The starting design is an antibody Fv that sits against an ATP-binding cassette domain-containing protein from Oenococcus sicerae, mainly through its heavy-chain loops. All structures and binding effects here are computed, not measured.

Target sequence: MVFPMCHVELKNLSFAYSDQFVIKNLSMNLSGGHAYRINGKNGIGKTTLLKIINRDLPLHNGSMDSTISREEHIYLSDQNILDPVLSAYEHLDFLKSVGYVGAGADAEFEKMAKEMAVDQYLQQTSKNLSLGTKRKITFLLLYLQAPKFLILDEFFSGIDDSGMHIISKYLKLFVSSGHLLVFVAHTDPKGFSLDYENIDLGERNRI

Starting design: VH: QVQLVQSGAEVRKPGASVKVSCKASGDTYRLYYISWVRQAPGQGLEWMGGIVSLFDRPNYAQAFQGRVTITANESTSTAYMELSSLRSEDTAIYYCARLSLEVSALLYWGAGTLVTVSS VL: DIQMTQSPSTLSASIGDRVTITCRASEGISNYLAWYQQKPGKAPKLLIYKASSLQSGAPSRFSGSGSGTDFTLTISSLQPDDFATYYCQQNYNKRWTFGGGTKLEIK

The predicted pose of the binder on its target:
């Protein structure tokens, strides 16, 4: 499906937390067909910004105009979402039963899992998996939901170089389809071959 | 053990809206599905819709499309169901129920919230 | 939406009887079917999941069978605690539906 008019515009955004993480007078435009990396030192408000964009936190001042409905977002952080006593297949079965993934998705899931060298782990419970394996499986489960906006907050930690290469391939397809990617990563992700624009939050967040 | 605590009984006039809450406790992982199921007096169970709280992505039964809004606040572990343009036929007990992924079925149920619509 | 047709709507039976309740889906739902028991004034209680799997704590006299479009709940020997209303429910796609219910009454 083509996604014309995919964009998010922030105008003079401010957010007050009970903590020092305050965003003030932040403006930016995010357009589909692009990937954006949010840069800045720890504590400058990167995660807060991503949660506001995902509509997990309210606006304090300013506005956010988006053509992308909240249900078309997927936000992933470094925190595990998999049930520790359930397998990858059991998670896939759940997503099919609630209509987030197509009923015939098993073949594509298995193909992608083989490409990421995690196909041997699909029947094991999540608690027995390495961090990198859990993140690869999480990516597969959520990519199959066909979101229009993917927000990755320190998601790539623990993924090996070959896994990053495969994920980059899928993110390239995602972006080339007119979808929007925003991510935060502390280090330059090795094996990451996707073109992206850098947004330096230190220049834009005038507190 | 998951426990679902629903908000108290409501009385409304026809044409108004009602919003019922469902707070979950005892649950530490984030990939859960909450459904809303109503039961009018002397009638059967009627699925209204559901939501995966982590993604805030509701599904709605066709009969309620356009009148029901289901939302979730993942940080407070609370789901909400709002039904608009109320009619006397909407008088019912409204249950929230949580899917157990292990069994792929509605295992955990709230005690229900009575909504009465009368002029 | 997938329609779930339960029959009978009311069933009278005696303690010790073998009872069957049927549920038919308007289209194939594989084994994505659950059975619930509900007593007056109480929330429904899960009894059978994935068409044939008995929920933990449910009495072994309950069994479920079927796949595709035709499903059966069986109680092998009725006990006093089994007089209730039973519902099937499909969760095959994003729009779930319950059957109309079967009220099981003492004869």
């Amino acid at each position: 499906m083509v996604f014309p008019m995919c964009h998010v515009e922030l105008k003079n955004l401010s957010f007050a937390y009970s903590d020092q993480f305050v965003i003030k007078n932040l403006s930016m435009n995010l357009s589909g067909g692009h990937a954006y990396r949010i840069n800045g030192k720890n504590g400058i408000g990167k995660t807060t910004l991503l949660k506001i964009i995902n509509r997990d936190l309210p606006l304090h001042n300013g506005s956010m105009d988006s053509t992308i409905s909240r249900e078309e977002h997927i936000y992933l952080s470094d925190q595990n979402i998999l049930d520790p006593v359930l397998s990858a297949y059991e998670h896939l079965d759940f997503l099919k039963s609630v209509g987030y993934v197509g009923a015939g998705a098993d073949a594509e899931f298995e193909k992608m899992a083989k490409e990421m060298a995690v196909d041997q782990y699909l029947q094991q419970t999540s608690k027995n998996l390495s961090l990198g394996t859990k993140r690869k499986i999480t990516f597969l489960l959520l990519y199959l939901q066909a979101p229009k906006f993917l927000i990755l907050d320190e998601f790539f930690s623990g993924i090996d170089d070959s896994g990053m290469h495969i994920i980059s391939k899928y993110l390239k397809l995602f972006v080339s389809s007119g979808h929007l990617l925003v991510f935060v990563a502390h280090t330059d992700p090795k094996g990451f071959s996707l073109d992206y624009e850098n947004i330096d939050l230190g220049e834009r967040n005038r507190i | 053990q998951v426990q679902l605590v629903q908000s108290g009984a409501e009385v409304r006039k026809p044409g108004a809206s009602v919003k019922v809450s469902c707070k979950a406790s005892g649950d530490t992982y984030r990939l859960y599905y909450i459904s809303w199921v109503r039961q009018a007096p002397g009638q059967g169970l009627e699925w209204m819709g559901g939501i995966v709280s982590l993604f805030d992505r509701p599904n709605y039964a066709q009969a309620f499309q356009g009148r029901v809004t289901i939302t979730a606040n993942e940080s407070t572990s609370t789901a909400y169901m709002e039904l608009s343009s109320l009619r006397s036929e909407d008088t019912a007990i409204y249950y929230c129920a949580r899917l157990s992924l292990e069994v792929s079925a509605l295992l955990y149920w709230g005690a229900g919230t009575l909504v009465t619509v009368s002029s | 939406d997938i329609q779930m047709t339960q029959s009978p709507s009311t069933l009278s039976a005696s303690i010790g009887d073998r009872v069957t309740i049927t549920c038919r889906a308007s289209e194939g739902i594989s084994n994505y079917l659950a059975w619930y028991q509900q007593k007056p004034g109480k929330a429904p209680k899960l009894l059978i999941y994935k068409a044939s799997s008995l929920q933990s704590g449910a009495p072994s006299r309950f069994s479920g069978s079927g796949s595709g479009t035709d499903f059966t709940l069986t109680i092998s020997s009725l006990q006093p605690d089994d007089f209730a209303t039973y519902y099937c429910q499909q969760n095959y796609n994003k729009r779930w539906t319950f059957g109309g219910g079967t009220k099981l009454e003492i004869k």

Numbering is sequential along each chain. Binder residues are labelled heavy-chain or light-chain, and all others belong to the target.

Heavy-chain L31, Y33, V52, L99 and L101 gather around the target's F94. CDR-H2 also reaches I81, Y100, L142 and the charged R70 and E71, while light-chain W96 hydrogen-bonds to the S97 backbone. Each variant is made from the parent, the best design so far, and compared with it.

The first variant combines heavy-chain F55H and D56Y. The phenylalanine lies against Y100 and L142, and both old residues contact R70. The pair is predicted to bind worse and is dropped. The histidine hydrogen-bonds to Q145 and the tyrosine to target D56, but these bonds may not repay putting a more polar ring on a hydrophobic surface.

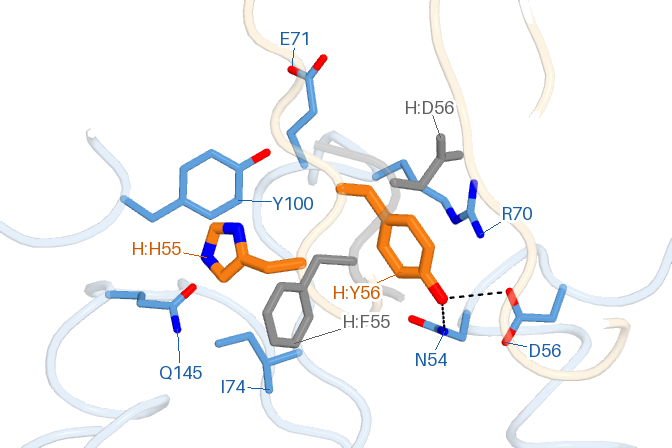
Heavy-chain F55H and D56Y near target D56, R70, Y100 and Q145, with old side chains gray, new ones orange and target residues blue. Only one of the repeated predictions is pictured each time, with dashes for its possible hydrogen bonds; some don't hold up in repeat predictions, and the text doesn't count them.

Heavy-chain F55V shrinks the same ring beside Y100 and L142, while light-chain K94T replaces a lysine that grazes S97, V98 and G99. The result is a large predicted loss. No reliable pose emerges, so contacts cannot explain it.

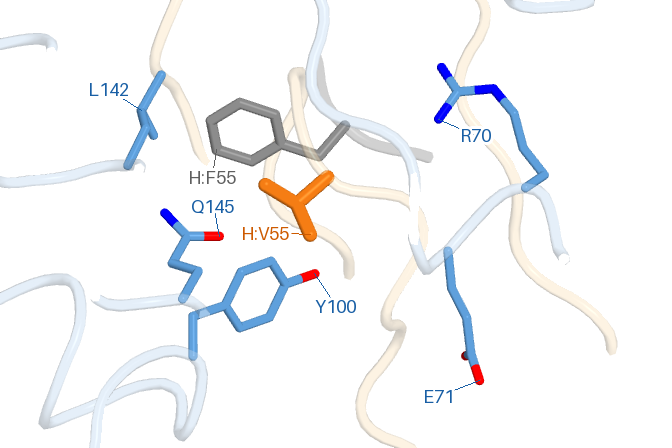
Heavy-chain F55V with target R70, Y100 and L142.

Next come heavy-chain L101I, at a leucine resting on L86 and F94, and light-chain N93D, at an asparagine just brushing S97. Predicted binding is essentially unchanged, and the parent stays. Both new residues keep the old contacts, suggesting tolerance for similarly sized side chains.

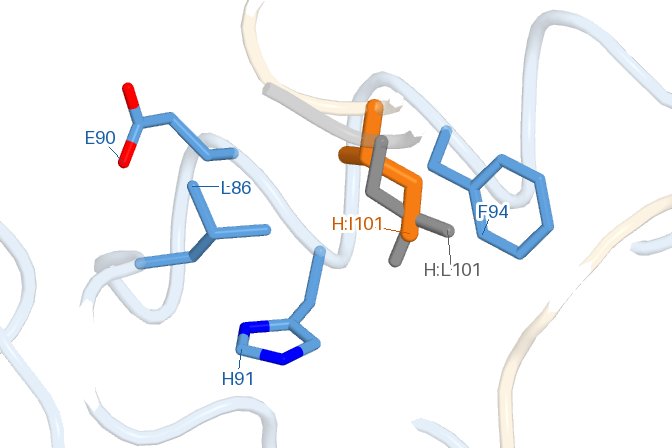
Heavy-chain L101I beside target L86 and F94.

Heavy-chain L54G removes a side chain that leans on I81. This variant is predicted to bind better and becomes the parent. The glycine hardly meets I81, but the pose shifts: heavy-chain R30 now hydrogen-bonds to the N80 backbone and, through its own backbone, to D83. Although some CDR-H2 contacts disappear, removing bulk apparently lets CDR-H1 settle against this target loop.

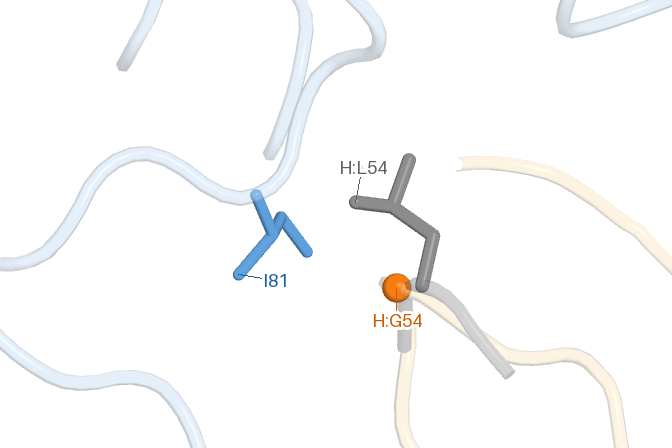
Heavy-chain L54G near target I81, with the old binder laid onto the new pose.

Heavy-chain R57W replaces an arginine that touches I74 and Y100 and hydrogen-bonds to Q145 and the E71 backbone. Expected affinity is about the same, so the substitution is not kept. Tryptophan gives up those side-chain bonds but reaches L95 and L142, plausibly an even trade of polar for hydrophobic contact.

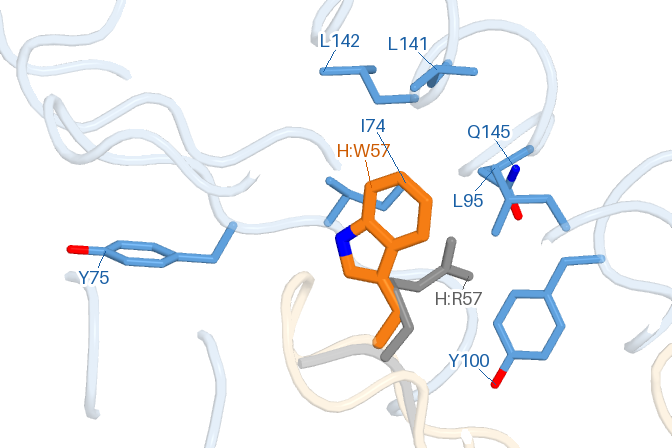
Heavy-chain R57W among target I74, L95, Y100 and L142.

Heavy-chain Y33G strips away a ring lying on F94, V98 and Y100, and light-chain N91G removes a side chain bonded to the S97 backbone. Together they are predicted to impair binding severely. The glycines only skim F94 and S97, respectively. Uncovering the hydrophobic patch is a likely cause, though the lost hydrogen bond or added flexibility may contribute.

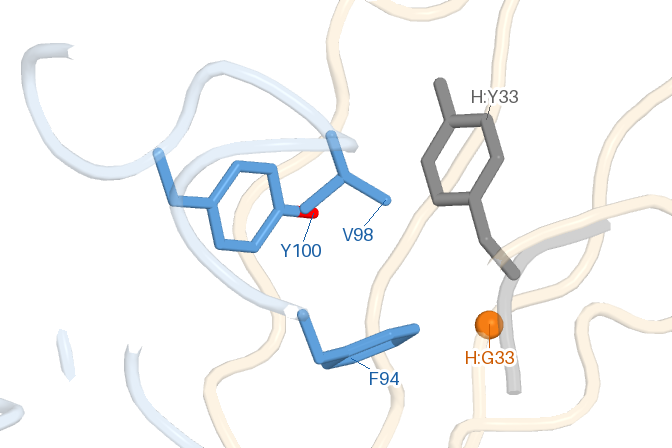
Heavy-chain Y33G with target F94, V98 and Y100.

Heavy-chain G54N and D56T alter the glycine near I81 and an aspartate that, in this parent, forms a salt bridge with R70 close to target D56. This is a far poorer predicted binder. The threonine hydrogen-bonds to R70, the asparagine meets I81, and the shifted pose lacks the bonds from heavy-chain R30 to N80 and D83. Restored bulk may undo what glycine allowed, but the salt bridge goes too.

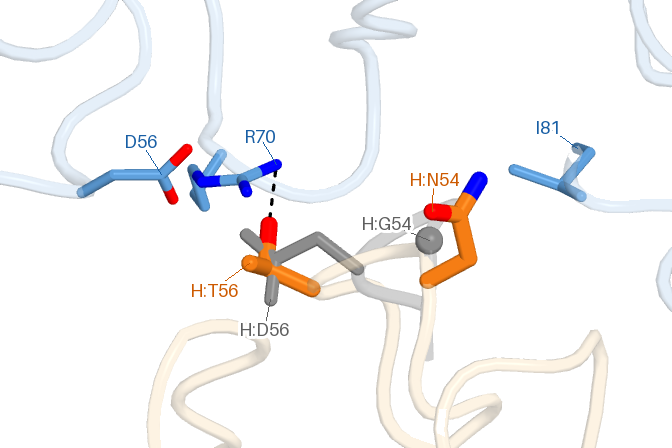
Heavy-chain G54N and D56T near target D56, R70 and I81, with the old binder laid onto the new pose.

Heavy-chain G54Y changes only the glycine beside I81. It is expected to reduce affinity. The tyrosine contacts I81 and bonds to the Y75 backbone, yet the pose moves and heavy-chain R30 again loses its bonds to N80 and D83. A side chain here seems to cost more elsewhere than it earns locally.

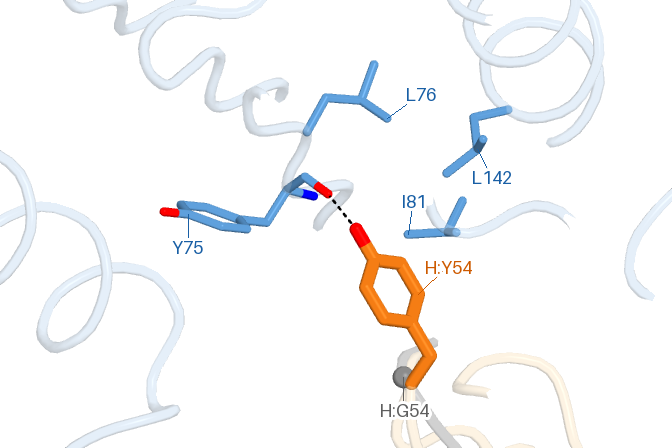
Heavy-chain G54Y near target Y75 and I81, with the old binder laid onto the new pose.

Heavy-chain R30A truncates that arginine, which also lies along I81 and D83. A predicted loss follows. Alanine scarcely reaches D83, and neighbouring heavy-chain L31 loses its backbone bond to that residue. The long side chain probably helps hold CDR-H1 against the target.

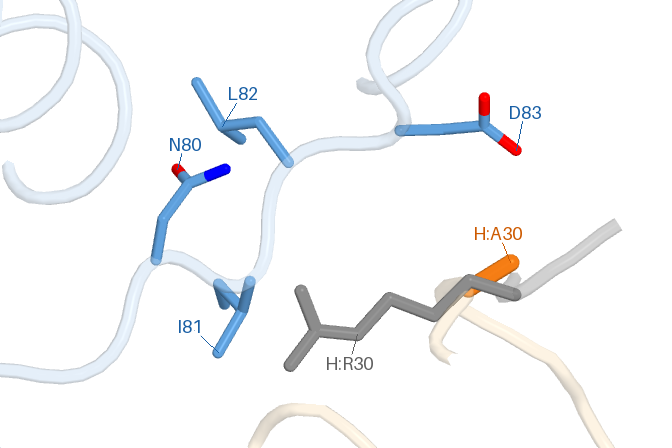
Heavy-chain R30A with target N80, I81, L82 and D83.

Heavy-chain Y29P and R57L replace a tyrosine on V85 and L86 and the arginine bonded to E71 and Q145. The combination is predicted to improve binding and is carried forward. Proline only grazes D83, while leucine keeps the backbone bond to Y100 and rests against Y100 and Q145. Heavy-chain F55 also gains contact with L82. Proline may stiffen its loop and leucine may suit its partly nonpolar surroundings, but neither can be credited separately.

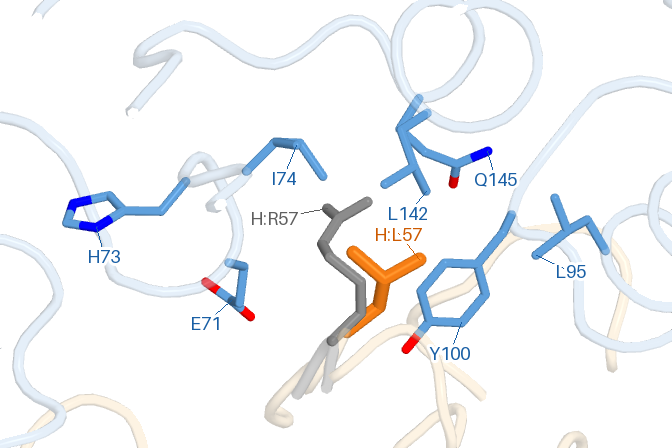
Heavy-chain R57L among target E71, I74, Y100 and Q145.

Heavy-chain R30T and D56G change the arginine now bonded to the N80 and L82 backbones and the aspartate paired with R70. The variant is predicted to bind worse. The new residues keep their backbone bonds to D83 and R70, respectively, but the arginine's side-chain bonds and the salt bridge vanish. Either loss could be responsible.

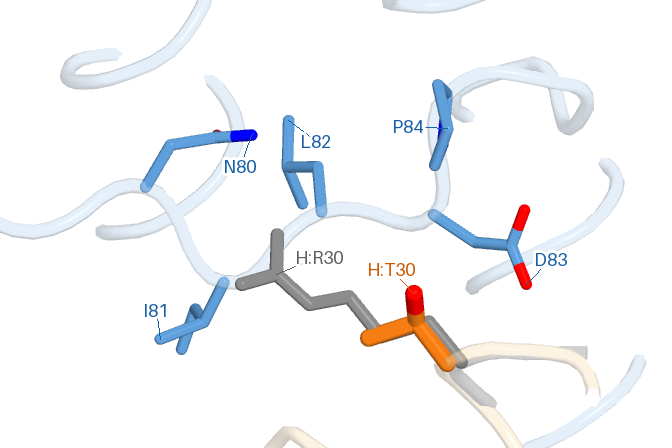
Heavy-chain R30T beside target N80, I81, L82 and D83.

Heavy-chain P58A replaces a proline against R70, and light-chain K94R a lysine that now touches Y100 and shares a backbone bond with G99. This pair makes a poorer predicted binder. The arginine adds bonds to the E71, Y100 and Q145 backbones, but the alanine leaves R70 and heavy-chain D56 loses its salt bridge. Disturbing CDR-H2 may outweigh the new bonds.

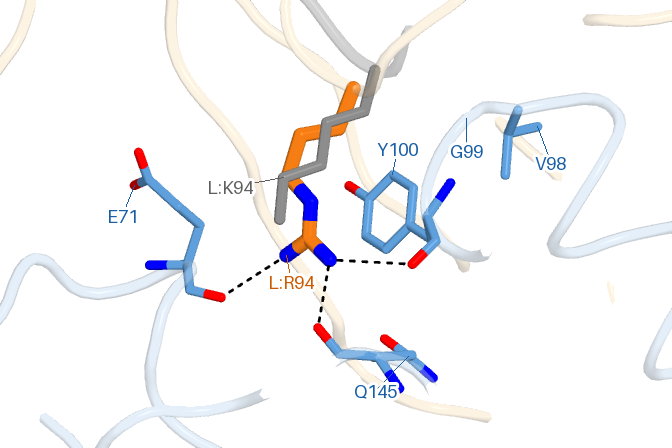
Light-chain K94R with target E71, G99, Y100 and Q145.

Heavy-chain G54Y returns beside I81, now with heavy-chain L99V at a leucine touching S97 and V98. Affinity is expected to fall sharply. Valine contacts F94 instead, and the tyrosine again bonds to Y75 while heavy-chain R30 loses its bonds to N80 and D83. This echoes the tyrosine's effect alone, and the shorter valine may add to it.

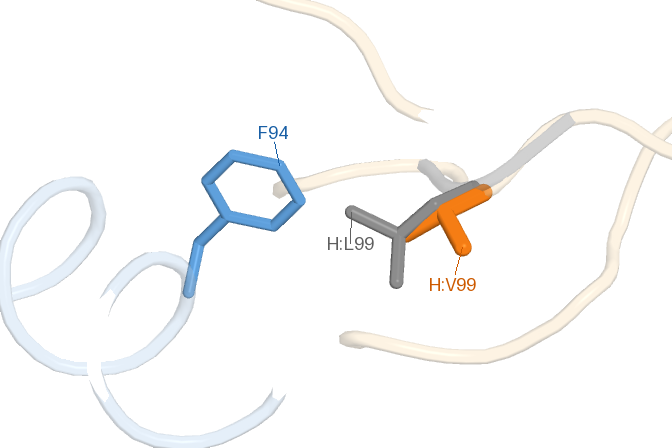
Heavy-chain L99V near target F94, with the old binder laid onto the new pose.

Heavy-chain P58T and L99G exchange the proline on R70 and the leucine on S97 and V98. They are predicted to impair binding. Threonine makes only glancing contacts, glycine makes no consistent one, and heavy-chain V52 slips off F94. Lost packing and looser loops are both plausible causes.

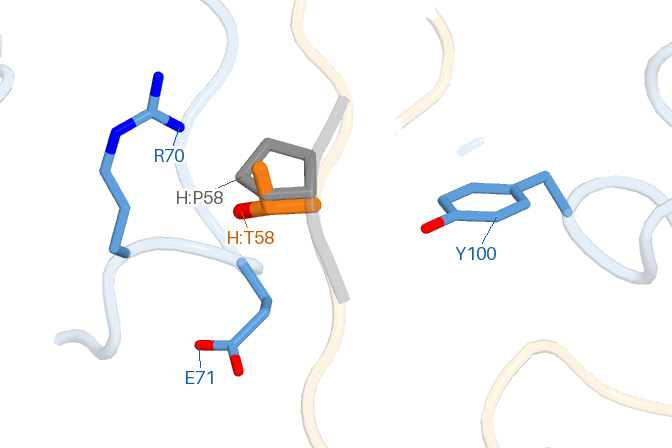
Heavy-chain P58T with target R70, E71 and Y100.

Heavy-chain D56N neutralizes the aspartate near R70 and target D56, while light-chain N91H replaces the asparagine bonded to the S97 backbone. The outcome is a predicted gain, and both are kept. Histidine preserves the S97 bond, and the new asparagine hydrogen-bonds to both R70 and target D56. Relief of like-charge repulsion may more than repay the lost salt bridge, though the histidine could also contribute.

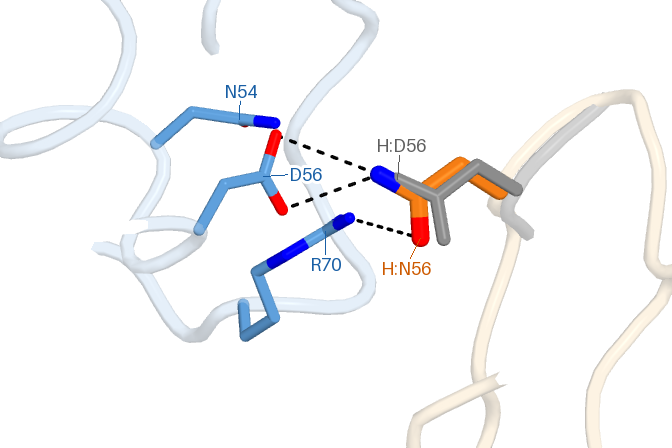
Heavy-chain D56N near target N54, D56 and R70.

This variant is the best overall, carrying heavy-chain Y29P, L54G, D56N and R57L with light-chain N91H. It is predicted to bind far better than the starting design, and its interface is modelled with confidence.

Final design: VH: QVQLVQSGAEVRKPGASVKVSCKASGDTPRLYYISWVRQAPGQGLEWMGGIVSGFNLPNYAQAFQGRVTITANESTSTAYMELSSLRSEDTAIYYCARLSLEVSALLYWGAGTLVTVSS VL: DIQMTQSPSTLSASIGDRVTITCRASEGISNYLAWYQQKPGKAPKLLIYKASSLQSGAPSRFSGSGSGTDFTLTISSLQPDDFATYYCQQHYNKRWTFGGGTKLEIK

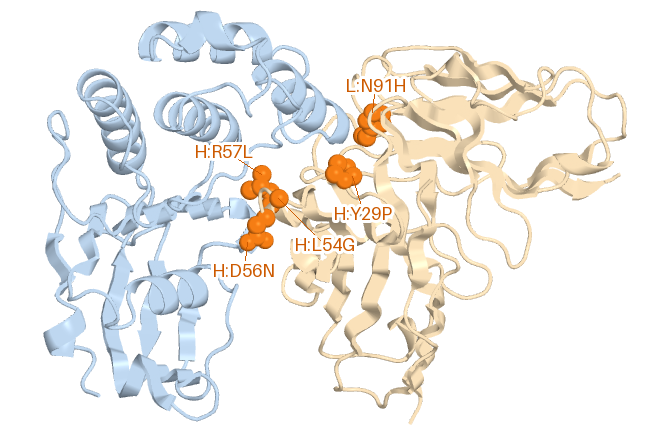
The whole final complex, with the target pale blue, the binder pale orange and side chains that differ from the start as orange spheres.

Against this target, the predictions favor a hydrophobic centre with polar anchors around it. Aromatic heavy-chain Y33 and aliphatic heavy-chain L31, V52, L99 and L101 cover the patch formed by F94, V98 and Y100, while heavy-chain F55 fits among I81, L82, L95 and L142. Heavy-chain position 57 accepts a nonpolar side chain, with its backbone still bonded to Y100.

At the edges, the models prefer arginine at heavy-chain 30 to reach the N80 backbone, and glycine at heavy-chain 54, apparently to make that approach possible. The best design meets the mixed charges of target D56 and R70 with a neutral amide at heavy-chain 56, keeps proline at heavy-chain 58, and bonds to the target backbone from S97 to G99 through light-chain H91, K94 and W96.

The predictions argue against adding bulk at heavy-chain 54 or shortening heavy-chain R30. Shrinking heavy-chain Y33, F55 or L99 also looks unfavorable, though that evidence comes only from paired substitutions. New hydrogen bonds alone are a poor guide, since several variants gain them and are still predicted to bind worse.